# Shaping a minibinder for a plant S1 motif protein

The target is an S1 motif domain-containing protein from flowering plants (Mesangiospermae). Its binding site spans several strands and loops, mixing hydrophobic patches with charged side chains.

Target sequence: MQEEGEMATPGEVLGKATELKAGKGAYIGSYRDTDIQYVFSSLTGLRRTLSPSPDSPDQRPTVEVTGHKAHGAVPEPGSVVIARVTKVMAKTASADIMCVGPKSVQEKFTGIIRQQDVRATEIDKVDMHLSFRPGDIVRALVLSLGDARAYYLSTAKNELGVVSAESAAGATMVPISWTEMQCPLTGQIEQRKVAKVGS

Starting design, a helical minibinder of 75 residues: SIQEMLEERRKDVLGIIGVIQESFNEEDREKSNKVVKKIRAAKNFKELLKYTVEFMEVLKNSAIMKKLRDQLRKQ

Predicted starting complex, target first:
Amino acid sequence: MQEEGEMATPGEVLGKATELKAGKGAYIGSYRDTDIQYVFSSLTGLRRTLSPSPDSPDQRPTVEVTGHKAHGAVPEPGSVVIARVTKVMAKTASADIMCVGPKSVQEKFTGIIRQQDVRATEIDKVDMHLSFRPGDIVRALVLSLGDARAYYLSTAKNELGVVSAESAAGATMVPISWTEMQCPLTGQIEQRKVAKVGS
Amino acid sequence: SIQEMLEERRKDVLGIIGVIQESFNEEDREKSNKVVKKIRAAKNFKELLKYTVEFMEVLKNSAIMKKLRDQLRKQ
């Protein structure tokens, strides 16, 4: 367990969720194959413990992790991120997380989109190579910190998915539906899981 | 009918554009809203495509896309 005032790193255990509330820079999750919930650090920074309000029904202290002066944005579960797809495999796609909300990251964070996290329905019929291609810019939700220090990302909501992609001819494609984008130079249509609001 | 097909395509395009606009700063959103007005007024598929291409140029030149390109150049 980390001591007060020590530097914490992403994914590091700060304490049990029965004893601590997760504040800024921290999140709650399960560790390995246990039902026990822990508070984890979501970023690199100094650990601080805040006393609860005397009026609060929850008297657990809150732990925060605050970065030093030069830290950048760090993805957290529940964050919406902008990522660039780097590799597409049969059951997963890898991506580099580049922005968390409106802020750019200053460190390299890897995300993984699993086949089951591409869309909300018919997940066993998802073809990863028809959903994403290397180079695509995607808007995704951070689900959790996965094993091997990668973030699990989801595009299972309609508003998540590809927002920018280049065609085989090298042109920025135009979205024409939630499953298709079109090259403006050649007219060719490519399938993608396109981010769309509504319906 | 052809008019019904146009309206369905317009709704899809506007929904996609709305997601993209959530990533824009205020200046880029204002620029893009001028193009959205053209998309809402498009009378045929040719105009709809033309204005959607125009929106993608706003995205290409947006602050968020410039930041992404700058990050890629540093790597």

All structures and binding outcomes here are computed, not measured. Each variant is compared with the parent, the best design so far, and every mutation is in the binder.

## 1. L59P

Is L59P a favourable change for binding the target?

Prediction: No, unfavourable. Binder Leu59, in helix 3, only grazes target Val163 and Ser164, yet with proline there is no reliable model of the complex. Proline lacks the backbone NH that a helix uses for hydrogen bonding, so it probably disturbs the binder's own fold.

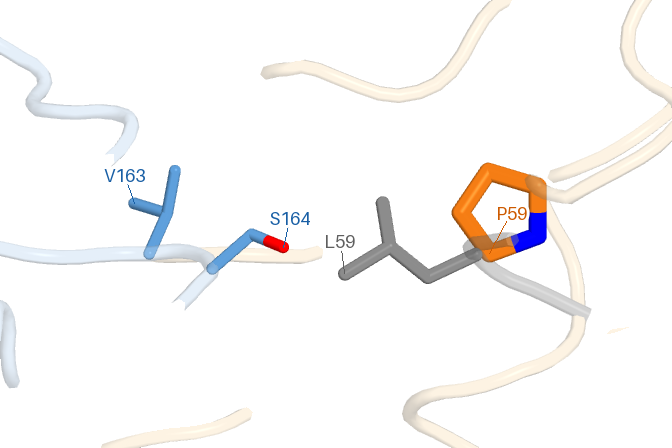
L59P on the parent's pose near target Val163 and Ser164, with the old side chain gray, the new one orange and target residues blue. In every panel, a dashed line is a polar contact in that particular model; a bond that most other predictions lack is treated as absent in the text.

## 2. I16Y

Gain, loss or no change from I16Y?

Prediction: A large gain. In helix 1, binder Ile16 rests against target Pro175, Ser177, Val194 and Lys196. Tyrosine keeps the contact with target Pro175 and reaches target Val163, packing against it and hydrogen bonding to its backbone. A long ring tipped with a hydroxyl seems to suit this hydrophobic patch with its accessible backbone.

Elsewhere, binder Lys67 gains a hydrogen bond to the backbone of target Pro102, while binder Val53, Met56 and Gln71 give up contacts. This variant becomes the parent.

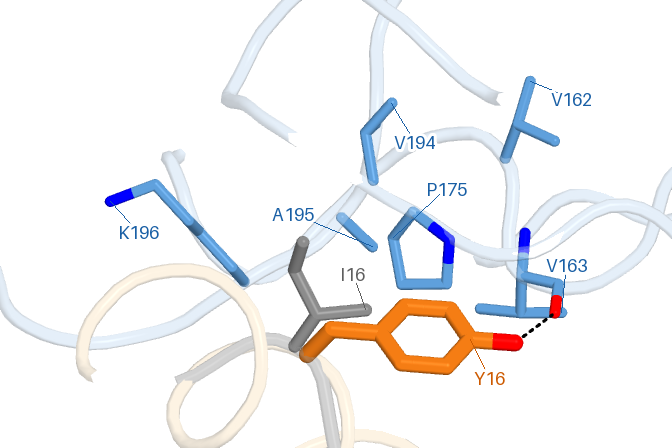
I16Y, with the old binder laid onto the new pose, near target Val163, Pro175, Val194 and Lys196.

## 3. G15F

Up, down or flat: how does G15F affect binding?

Prediction: Sharply down. Binder Gly15, in helix 1, forms a backbone-to-backbone hydrogen bond with target Val197. The phenylalanine variant cannot be placed with confidence, probably because such a close approach leaves no room for a ring.

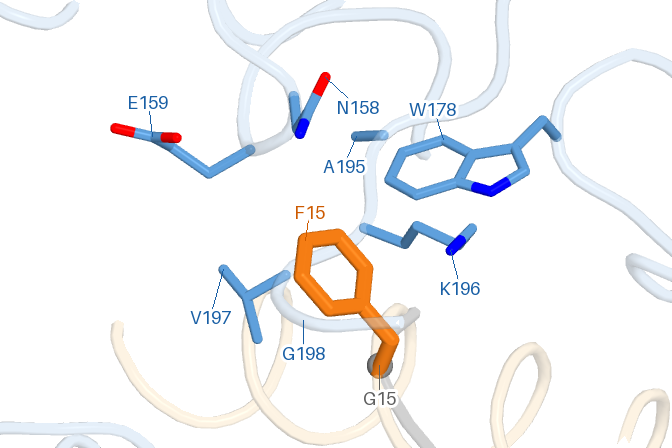
G15F on the parent's pose, near target Trp178, Lys196 and Val197.

## 4. L68F

Would L68F favour binding?

Prediction: No, it is strongly unfavourable. Binder Leu68, in helix 4, lies against target Ile82 and Met98. With phenylalanine, no convincing bound arrangement emerges. The side chain is still hydrophobic, which points to its size or rigid shape as the likely problem.

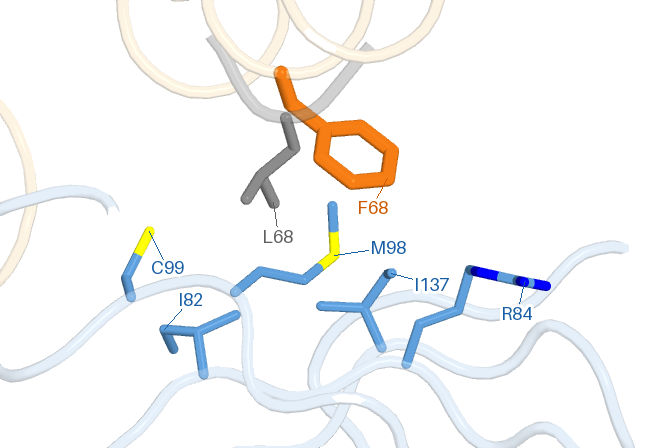
L68F on the parent's pose, near target Ile82, Met98 and Ile137.

## 5. G15Q

Does G15Q bring a gain, a loss or no change?

Prediction: A large loss. Binder Gln15 still hydrogen bonds to the backbone of target Val197 and also packs against that residue, but binder Lys67 loses its bond to target Pro102. The local contacts do not explain so large a drop. Taken with G15F, it suggests that a sizeable side chain here interferes with how the binder sits.

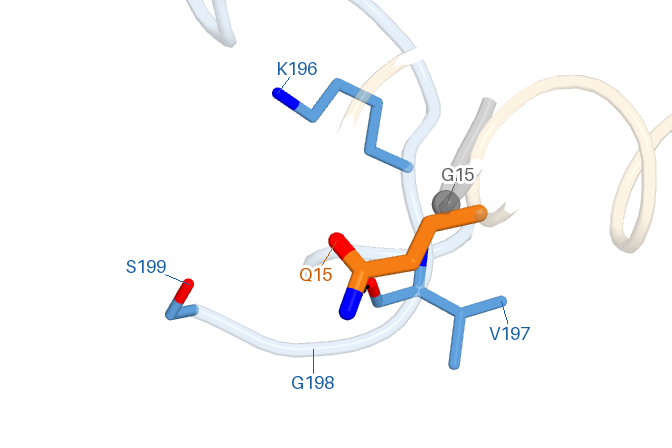
G15Q beside target Lys196, Val197 and Gly198.

## 6. L68V+L72I

Is binding up, down or flat with L68V+L72I?

Prediction: Up by a wide margin. Both positions lie in helix 4. Binder Val68 keeps leucine's contact with target Met98 but lets go of target Ile82, while binder Ile72 keeps target Arg84 and leaves target Met98.

New packing appears nearby, where binder Ile64, Met65 and Gln71 meet target Cys99, Ile137 and Ser104, respectively, although Gln71 loses a hydrogen bond to the backbone of target Met98. The smaller valine may let the helix settle better, but neither mutation is tested alone. Both are carried forward in the new parent.

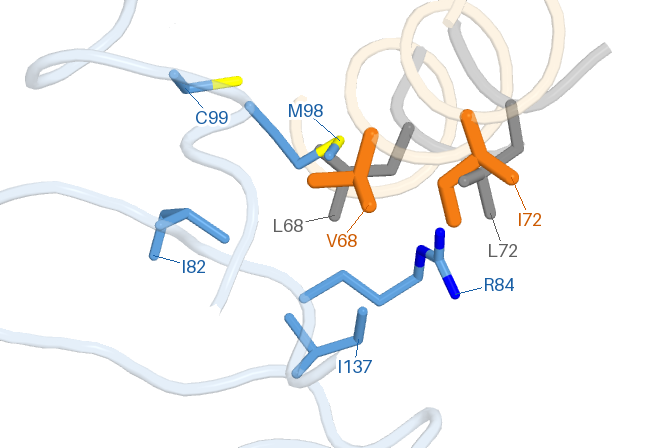
L68V+L72I near target Ile82, Arg84, Met98, Cys99 and Ile137.

## 7. V19E

Is V19E favourable for binding?

Prediction: No, highly unfavourable. Binder Val19, in helix 1, nestles among target Arg139, Glu159, Ala195, Lys196 and Val197. Glutamate leaves the binder without a dependable pose. Burying a charge is costly, and repulsion from target Glu159 may add to that cost despite the positive residues nearby.

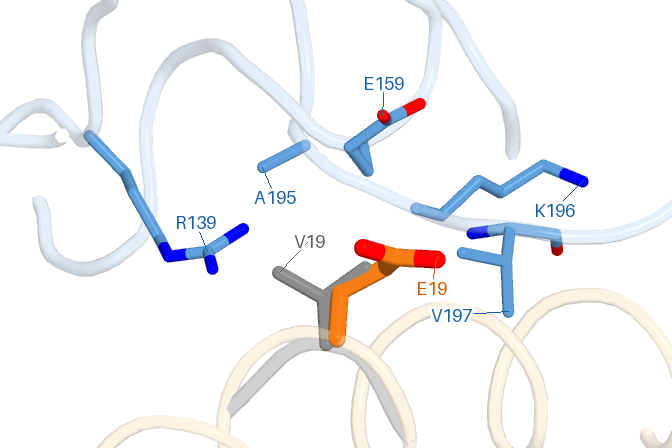
V19E on the parent's pose, among target Arg139, Glu159, Ala195 and Lys196.

## 8. L49W+M56Y

Gain, loss or no change from L49W+M56Y?

Prediction: A loss. In helix 3, binder Trp49 keeps leucine's contact with target Val174 and adds target Gln182 and Pro184. Binder Tyr56 keeps methionine's contact with target Thr172 and adds target Val174 and Pro175.

In helix 1, however, binder Tyr16 trades its hydrogen bond to target Val163 for one to the backbone of target Ser177, and binder Arg9 and Asp12 lose packing. The added bulk may gain its contacts at the expense of helix 1.

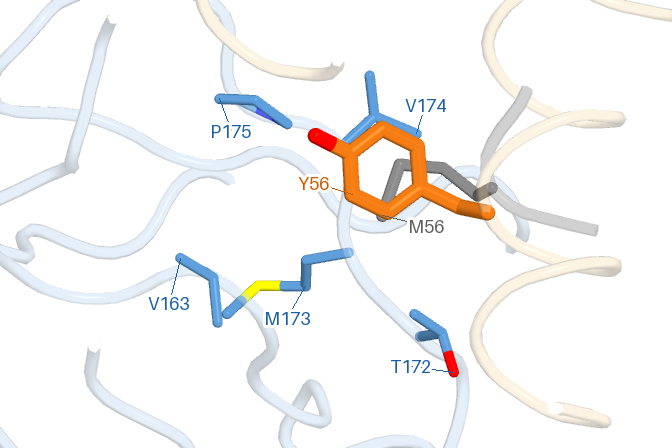
M56Y near target Thr172, Val174 and Pro175.

## 9. L49W+Q71L

Up, down or flat: where does L49W+Q71L take binding?

Prediction: Far down. Binder Trp49 again reaches beyond target Val174 to Gln182 and Pro184, while binder Val53 loses its own contact with that proline. In helix 4, binder Gln71 touches target Met98, Ser104 and Val105, whereas leucine retains only the methionine. Glutamine may suit this loop edge better, but the tryptophan could also be responsible.

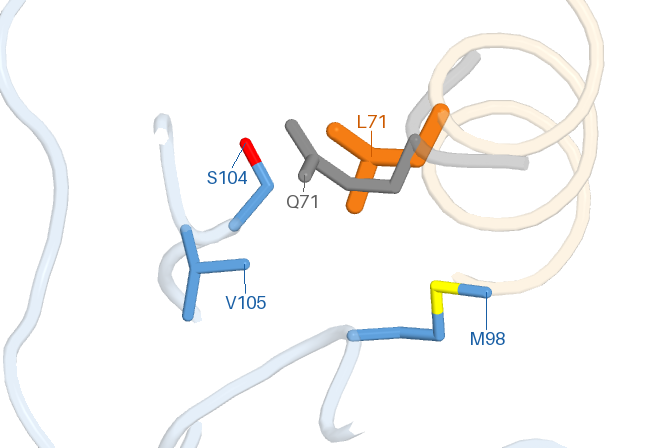
Q71L near target Met98, Ser104 and Val105.

## 10. R9W+Y16M

Does R9W+Y16M favour binding to the target?

Prediction: No, it is very unfavourable. In helix 1, binder Trp9 packs against target Ile176 as arginine does, but its hydrogen bond moves from that residue's backbone to that of target Pro175. Binder Met16 touches target Pro175 and Val194, losing both the packing and the hydrogen bond that tyrosine makes with target Val163. That loss is a plausible cause, given variant 2, though the two mutations cannot be separated.

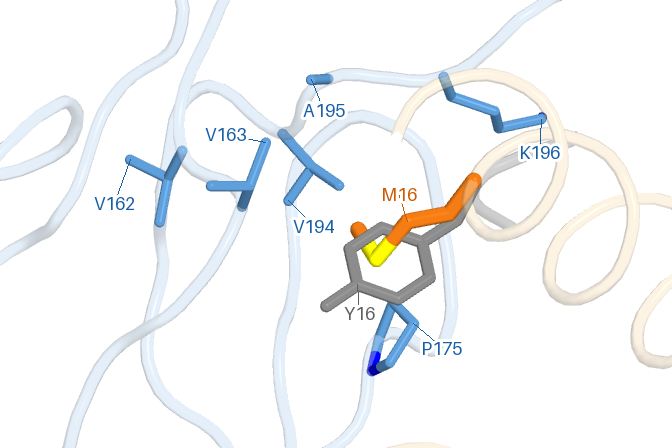
Y16M near target Val163, Pro175 and Val194.

## 11. I20L+Q75V

Is I20L+Q75V a gain, a loss or no change?

Prediction: A loss. Binder Leu20, in helix 1, meets target Val163 just as isoleucine does. At the binder's C-terminus, Gln75 hydrogen bonds to the backbone of target Ile97, whereas valine merely brushes target Asp96. The missing bond may matter, as may the altered branching at position 20.

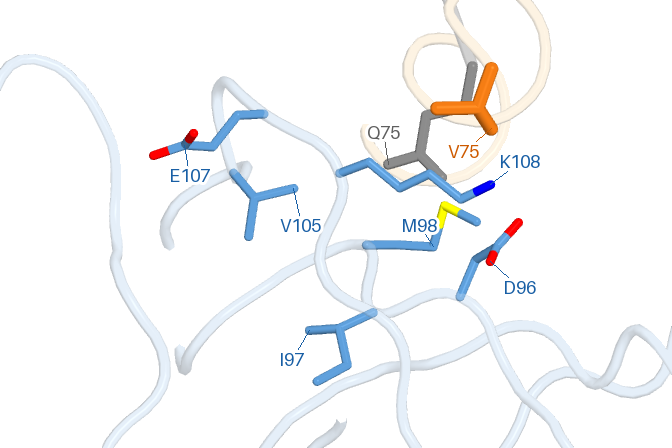
Q75V near target Asp96, Ile97 and Met98.

## 12. K67L+V68F

Does binding go up, go down or stay flat with K67L+V68F?

Prediction: Steeply down. In helix 4, replacing binder Lys67 with leucine exchanges a hydrogen bond to the backbone of target Pro102 for packing against target Ser42. Binder Phe68 touches target Ile82 and Cys99 as well as valine's partner, Met98. The whole binder shifts, and its Asp12, Val19 and Met65 lose contacts. Together with variant 4, this suggests that phenylalanine is too bulky here, though K67L may contribute.

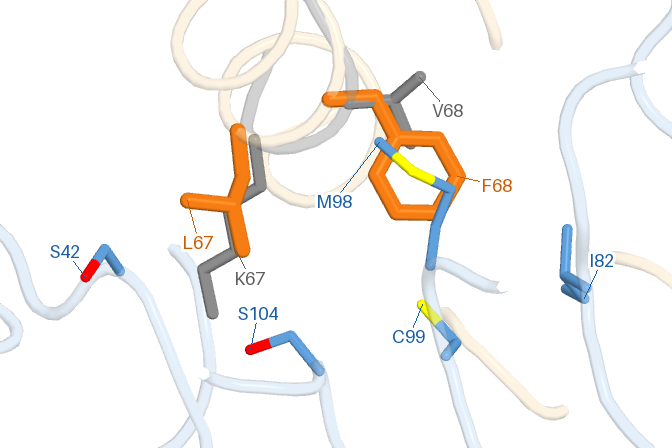
K67L+V68F, with the old binder laid onto the new pose, near target Ser42, Ile82, Met98 and Cys99.

## 13. S23M

Is S23M a favourable change for binding?

Prediction: Yes, favourable. Binder Ser23, in helix 1, scarcely reaches target Ile82 and Arg139. Methionine packs against target Arg139 and Val163, so its long, flexible, nonpolar side chain probably fills space that serine leaves empty. Binder Ile64 also gains contact with target Ile82, and binder Ile72 with target Met98. This variant becomes the parent.

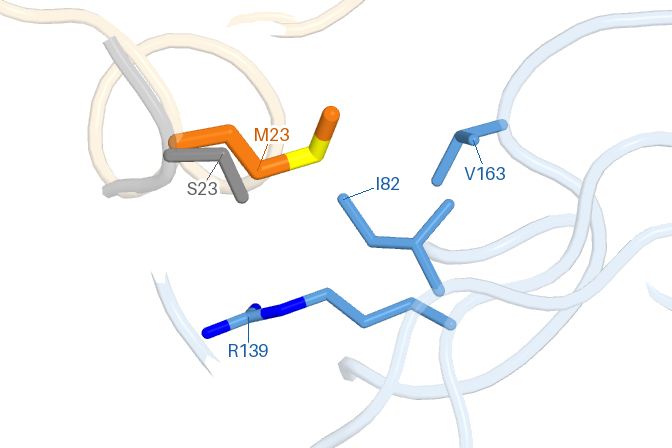
S23M near target Ile82, Arg139 and Val163.

## 14. L59Q

Gain, loss or no change from L59Q?

Prediction: Essentially no change. Where binder Leu59 only skims target Val163, glutamine hydrogen bonds to its backbone. Meanwhile, binder Met23 loses contact with that valine, and binder Gln71 with target Ser104. These effects may cancel, and the parent stays as it is.

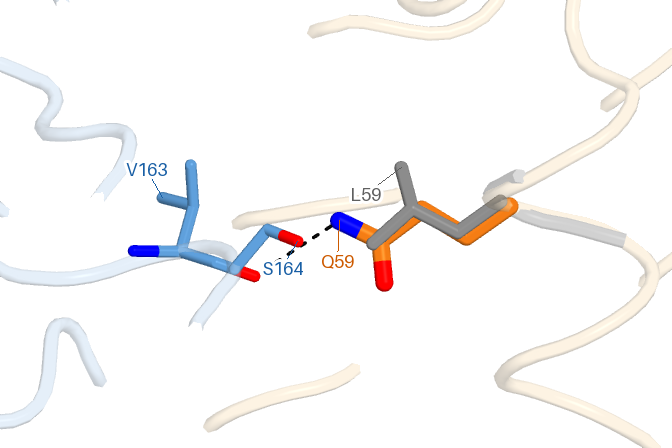
L59Q beside target Val163 and Ser164.

## 15. I72D

Up, down or flat: how does I72D affect binding?

Prediction: About flat. Binder Asp72 preserves isoleucine's packing against target Arg84 and Met98 and adds a salt bridge to the arginine, while binder Gln71 loses contact with target Ser104. The salt bridge may only repay the cost of stripping water from the charges. The mutation is not carried forward.

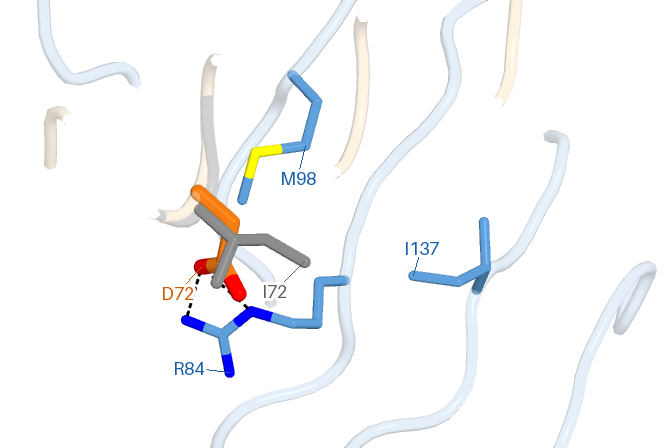
I72D near target Arg84, Met98 and Ile137.

## The resulting design

The best design overall is variant 13, which carries I16Y+S23M+L68V+L72I. It is predicted to bind far better than the start, and its interface is modelled with confidence.

Final sequence: SIQEMLEERRKDVLGYIGVIQEMFNEEDREKSNKVVKKIRAAKNFKELLKYTVEFMEVLKNSAIMKKVRDQIRKQ

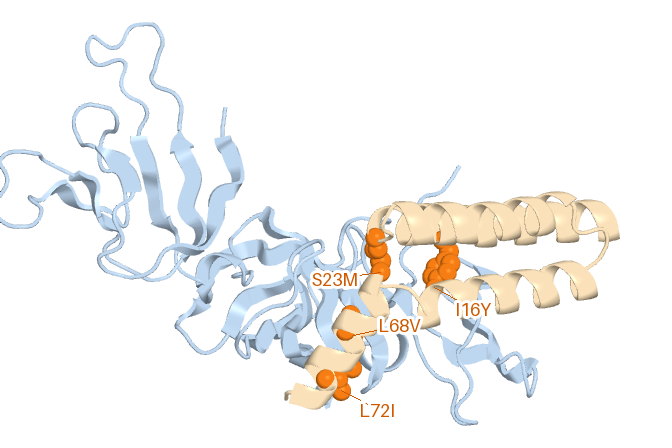
The final complex, with the target pale blue, the binder pale orange and the side chains of I16Y+S23M+L68V+L72I as orange spheres.

## What this target wants from a binder

Helix 1 carries much of the interface. The predictions favour glycine at binder position 15, against the backbone of target Val197, and tyrosine at 16, reaching the backbone of target Val163. They also favour a compact nonpolar residue at 19 and a longer one, methionine, at 23. Binder Asp12 and Glu22 form modelled salt bridges with target Lys196 and Arg139, though neither is varied.

In helix 4, the favoured design sets a small hydrophobic side chain at 68 against target Met98 and keeps binder Lys67 and Gln71, which hydrogen bond to the target's loop backbone. Binder position 72 accepts isoleucine or aspartate. Helix 3 covers target Val174 with binder Leu49, Thr52 and Met56, and tolerates leucine or glutamine at 59.

The predictions disfavour large side chains at binder position 15, a negative charge at 19, proline at 59 and phenylalanine at 68. Both pairs containing L49W also fare worse, so an added contact is best judged alongside what it displaces elsewhere in the interface.